# Shaping a nanobody against a bacterial PilZ domain

A leucine in one of the target's loops sits where several parts of a nanobody meet, with CDR1, CDR3 and the framework all resting against it. Beside it lies a stretch of strands that mixes greasy side chains with charged ones. The target is a PilZ domain-containing protein from an Acidobacteriota bacterium. Every structure and binding effect below is computed, and however believable, none has been measured.

Target sequence: MHPGSVNLKSESPAHPTNKSDPDRRGATRYYFAAIAEIIDLDKPGELVSVTRDLSTSGCFVKTTTPFPTGTLVRIRITHSGAEFAAIGHVTANVTPTGMGIVFTEIESNDRAILEGWLADPLSNPPD

Starting nanobody: QVQLVEYGGGSVQAGGYLRLSCVASGSLSSFKLLGWYRQAPGKERELVASILGSDIIKYADSVKGRFTISRDNAKNTVYLQMNSLKPEDTAVYYCAAWTLSPSPGGYWGQGTQVTVSS

Residues are numbered sequentially along each chain, without an antibody scheme. The leucine is the target's L41. Mutations are always in the nanobody, and each mutant is built on and compared with the reference, the best design so far.

## CDR2 and the hydrophobic patch

The first mutant, L52Y with K58D, is predicted to be severely damaging. In the reference, CDR2's L52 packs against the target's I87, T104 and E105, while K58 forms a salt bridge with target D42 and a hydrogen bond to the backbone of G70. The mutant has no reliable pose. Placing an aspartate opposite D42 probably turns attraction into repulsion, though the larger tyrosine may contribute.

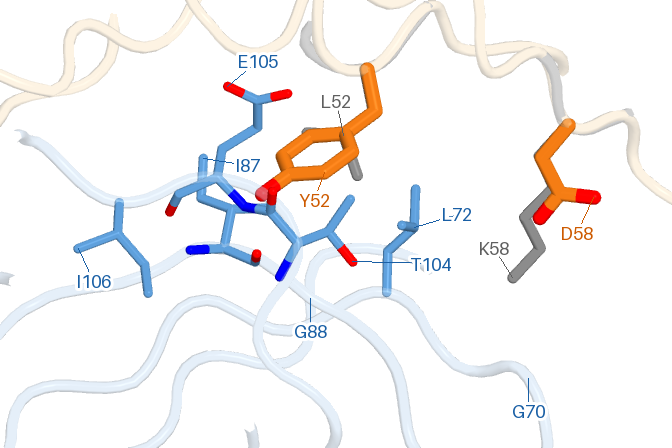
L52Y and K58D laid onto the earlier pose near target G70, L72, I87 and E105, with old side chains gray, new ones orange and target residues blue. Throughout, dashed lines are the polar contacts of just the one model drawn; some don't hold up in repeat predictions, and the text doesn't count them.

T99Y, in CDR3, comes out behind in the prediction. Threonine and tyrosine both merely graze the target's R74, so the ring adds little. Elsewhere, the nanobody's K32 stops packing against target E105, and its K58 against target L72, which suggests that the extra bulk disturbs the fit.

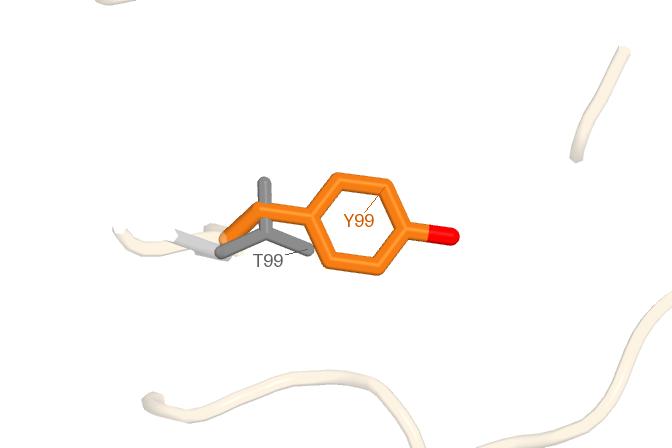
T99Y, with no target residue near enough to be drawn.

Pairing L33I with L100Y puts the design far behind in the prediction. CDR1's L33 normally touches the target's L41 and L72, and CDR3's L100 lies across target A85, A86, I87, I106 and E107. Leucine suits these largely nonpolar spots, but without a trustworthy pose neither replacement can be singled out.

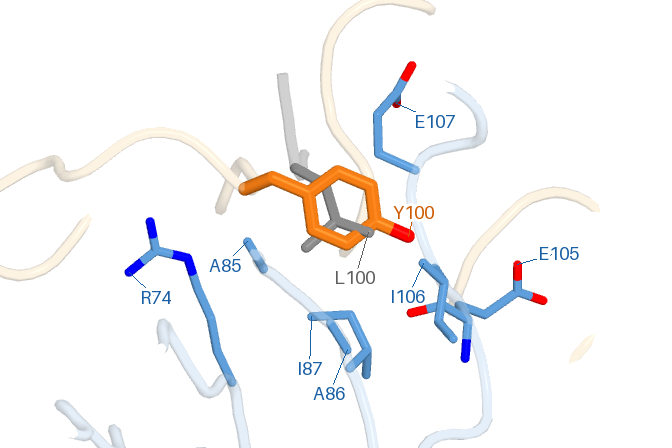
L100Y near target A85, A86, I87 and E107.

L33Y with L100Y is also predicted to be very damaging. The same leucines are replaced, and again no dependable pose emerges. The shared tyrosine at 100 is a suspect, although both mutants also change position 33.

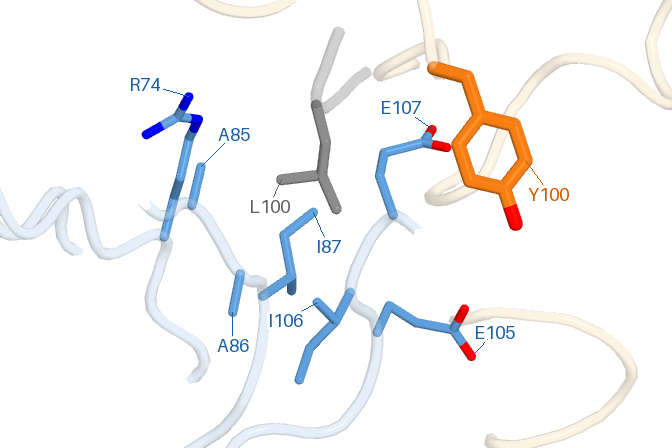
L100Y laid onto the earlier pose, near target A85, I87 and E107.

G53Y is predicted to be advantageous and becomes the reference. The glycine hardly reaches the target's E105, whereas the tyrosine hydrogen-bonds to it through its backbone. The nanobody's S54 gains backbone and side-chain hydrogen bonds to the same glutamate, while its L52 lets go of target T104. Replacing a flexible glycine may steady CDR2 in a useful shape.

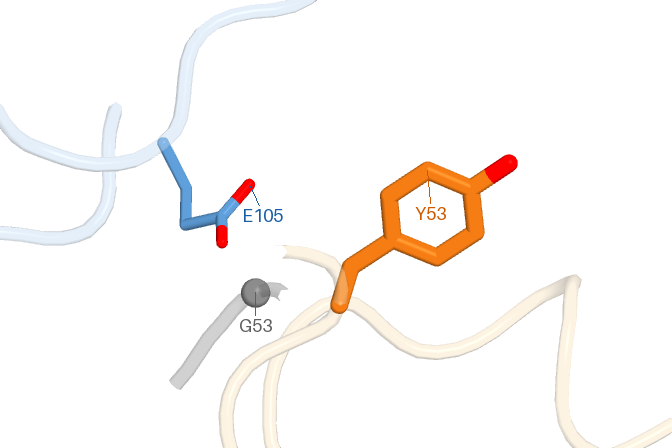
G53Y beside target E105.

## Between the target's L41 and E105

The combination of Y53G, W98L and S101A falls far behind in the prediction. It reverses the mutation just adopted, shrinks a tryptophan that covers the target's I39 and L41, and trims a serine that skims target R74. No convincing pose remains. Weakening CDR2 and CDR3 together may be too much.

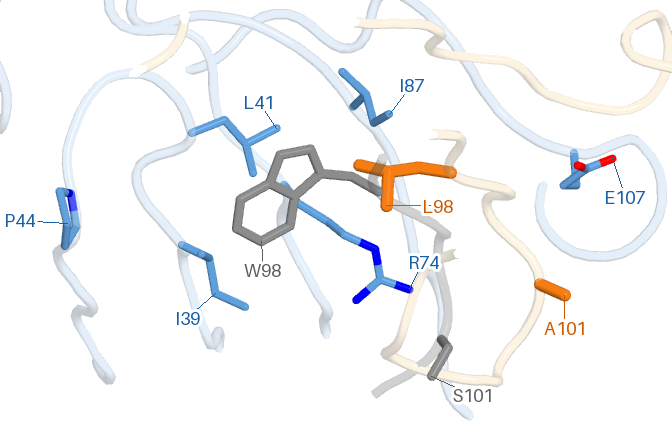
W98L and S101A near target I39, L41, P44 and R74.

For S54R with T99E, the predicted damage is large. In the reference, S54 hydrogen-bonds to the target's E105 and the backbone of T99 to target R74. Each new side chain carries the opposite charge to its neighbor, yet the model cannot place the nanobody with confidence. Matching charges is apparently not enough.

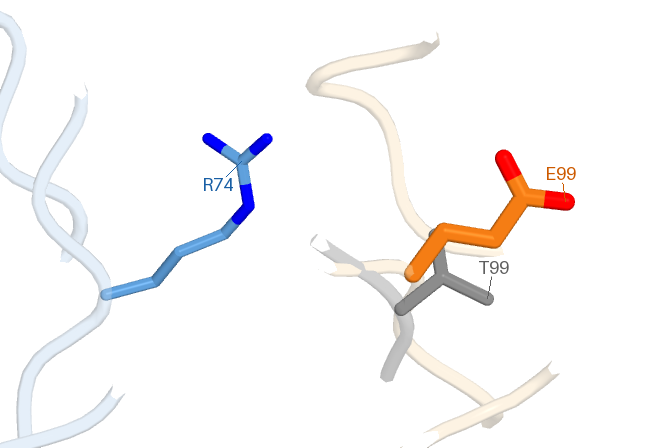
T99E beside target R74.

L33D and S50E together are predicted to be highly damaging. L33 rests on the target's L72, which S50 only brushes, and the mutant's pose is uncertain. Burying carboxylates against a leucine, close to the target's acidic D42, would plausibly be costly.

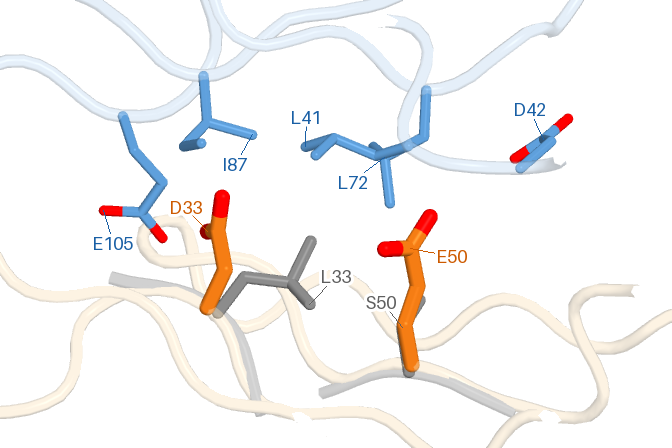
L33D and S50E laid onto the earlier pose, near target L41, D42 and L72.

The mutant carrying L33Y, S50G and Y53F comes out far behind in the prediction. Y33 reaches the target's L41 as well as L72, but G50 has no lasting contact, and F53 lacks the backbone hydrogen bond to target E105. Phenylalanine has the same backbone as tyrosine, so that loss probably reflects a shift of the loop.

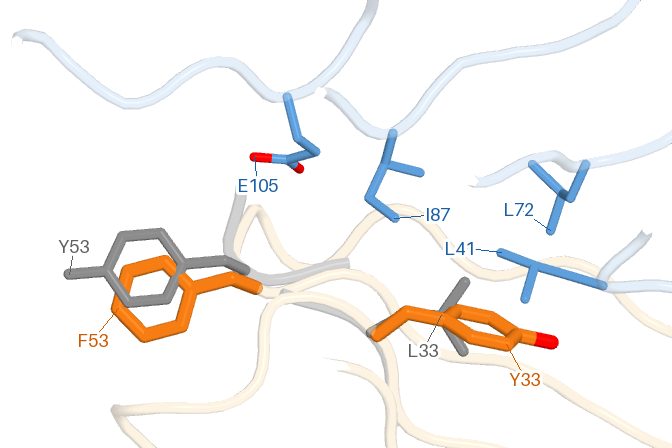
L33Y and Y53F near target L41, L72, I87 and E105.

## CDR3 along the charged strands

S101R with P102G comes out ahead in the prediction, and both mutations enter the reference. The old serine and proline only skim the target's R74 and R76. Now R101 forms salt bridges with target E83 and D110, hydrogen-bonds to the backbone of E83 and packs against A85, while the backbone of G102 bonds to target R74. The nanobody's P104 also settles onto target I39 and E46, although its S54 and S103 lose backbone hydrogen bonds. Arginine's long, positive side chain suits this acidic corner, and glycine may let the loop follow it, but their contributions cannot be separated.

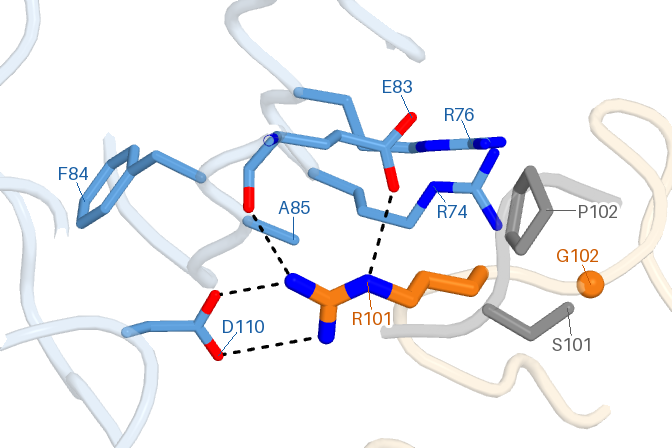
S101R and P102G near target R74, R76, E83, A85 and D110.

## CDR2 and the face around L72

Combining S50F, L52N and S54R is predicted to be strongly damaging. F50 packs against the target's D42, K43 and P44, N52 leaves target I87 and E105 for the backbone of L41, and R54 forms a salt bridge with E105. However, the backbone pairing between nanobody L47 and target D42 disappears, as does the bond from nanobody K58 to target G70. The binder appears to have shifted, giving up established anchors for its new contacts.

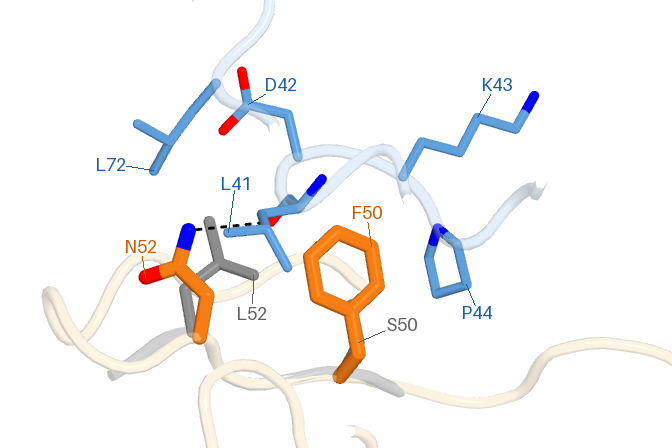
L52N and S50F, with the old binder laid onto the new pose, near target L41, D42, P44 and L72.

S50T, L52W and T99I leave the design far behind in the prediction. The original residues lie by the target's L72, I87 and R74 respectively, and the mutant yields no credible pose. All the replacements are larger, so crowding is a reasonable guess.

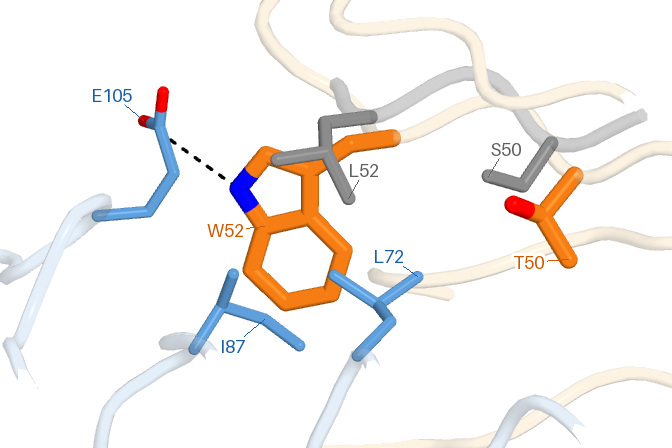
L52W and S50T near target L72, I87 and E105.

Y53W is predicted to be tolerated, with essentially no change, so tyrosine stays. By now Y53 has no persistent contact with the target, and neither does tryptophan. This fits the idea that position 53 helps through loop shape more than through a particular ring.

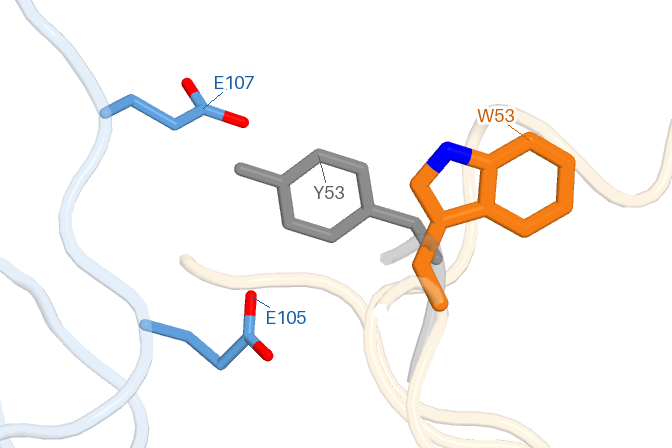
Y53W near target E105 and E107.

## CDR3 and its neighbors

With L100W and R101W, the design comes out far behind in the prediction. W100 covers much the same patch as leucine but loses a backbone hydrogen bond to the target's R74. W101 packs against target R76, E83, F84 and A85, yet cannot replace arginine's salt bridges. The nanobody's K32 also loses its salt bridge to target E107. The added packing seems a poor trade for these charge pairs.

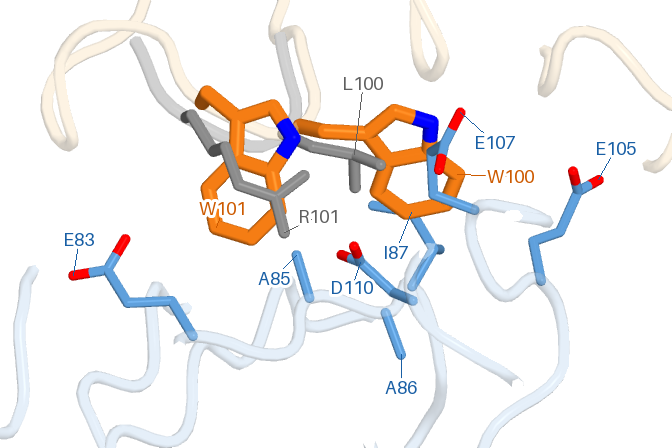
L100W and R101W near target E83, A85, I87, E107 and D110.

Together, I56T, W98Y and G105A are predicted to be advantageous, and all are carried forward. Y98 keeps tryptophan's contact with the target's L41 but not with P44. T56, like the isoleucine before it, scarcely meets the target, and the nanobody's position 105 makes no steady contact either way. The backbone of R101 gains a hydrogen bond to target R76, while nanobody L33 and L52 lose packing on target L72 and I87. These contacts do not clearly explain the gain.

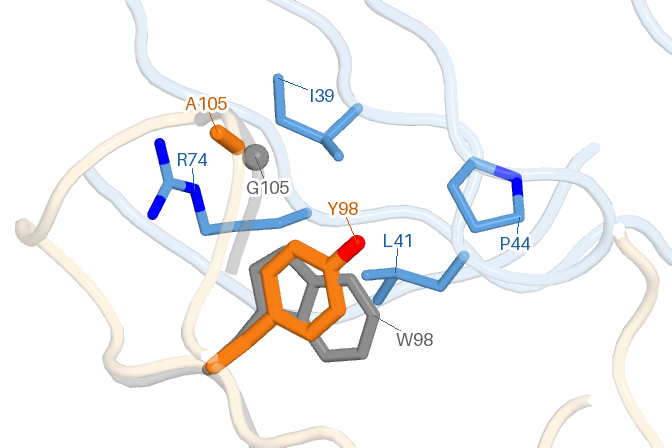
W98Y and G105A near target I39, L41, P44 and R74.

S54N with G102S lands behind the reference in the prediction. N54 fails to keep serine's hydrogen bond to the target's E105. The backbone of S102 bonds to target R76 as well as R74, but neighboring R101 loses its own bond to R76 and its packing on target A85. Those losses seem to outweigh the packing regained by nanobody L33 and L52.

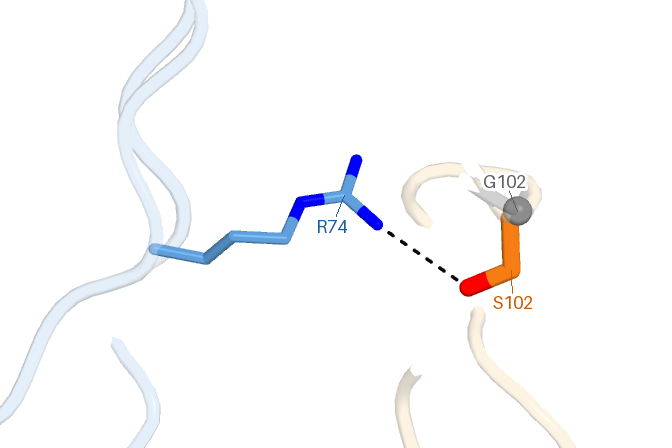
G102S beside target R74.

The pair Y98L and S103R is predicted to be damaging. L98 still meets the target's L41 and adds R74, which R103 only grazes, as serine did. Nanobody R101 loses its backbone bond to target R76, and P104 leaves target I39. An arginine near R74 may repel it and unsettle CDR3, though the smaller residue at 98 could also be responsible.

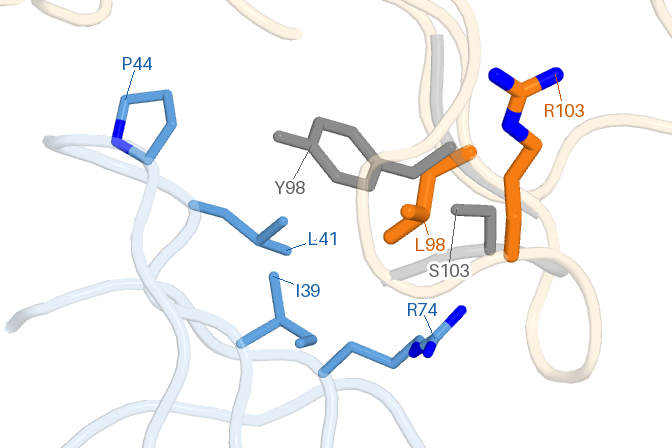
Y98L and S103R near target I39, L41, P44 and R74.

## The contact with D42

K58R is predicted to be tolerated, finishing about level with the reference, and lysine is kept. Arginine preserves the salt bridge to the target's D42 and the hydrogen bond to the backbone of G70, and adds packing on L72. Either positive side chain appears to do the job.

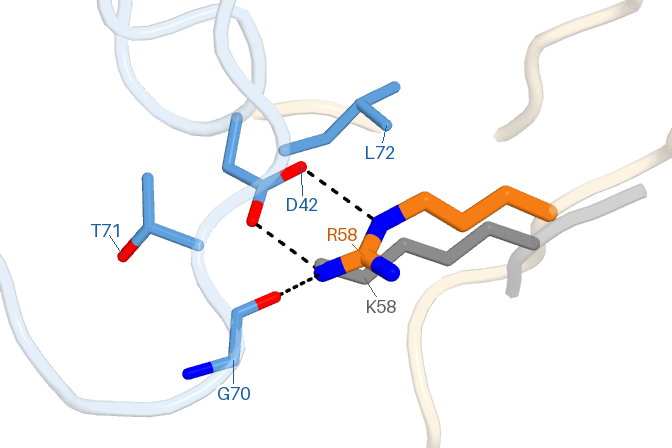
K58R near target D42, G70, T71 and L72.

## What the target favors

The best design carries G53Y, I56T, W98Y, S101R, P102G and G105A. It comes out far ahead of the start in the prediction, with a confidently modelled interface.

Final nanobody: QVQLVEYGGGSVQAGGYLRLSCVASGSLSSFKLLGWYRQAPGKERELVASILYSDTIKYADSVKGRFTISRDNAKNTVYLQMNSLKPEDTAVYYCAAYTLRGSPAGYWGQGTQVTVSS

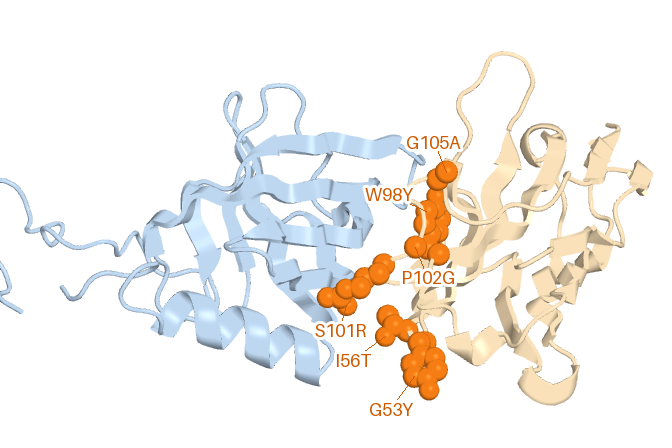
The final complex, with the target pale blue, the nanobody pale orange and side chains that differ from the start shown as orange spheres.

The predictions favor positive side chains facing the target's acidic residues: nanobody K32 at E107, lysine or arginine at 58 for D42, and R101 at E83 and D110. Between them, they favor moderately sized packing residues, with nanobody L33 and Y98 on target L41, L52 against E105, and L100 across A85 to I87.

Hydrogen bonds complete the modelled fit. Framework Y37 and L47 hold the target's backbone at L41 and D42, the nanobody's S54 meets target E105, and the CDR3 backbone, with glycine at 102, runs along target R74 and R76. Position 53 does better with tyrosine than glycine, and accepts tryptophan too.

The predictions disfavor tyrosine at 99. They also warn against acids at 33, 50 or 58, large rings at 50, 52, 100 or 101, and lengthening the serine at 54, although those changes are only seen alongside other mutations.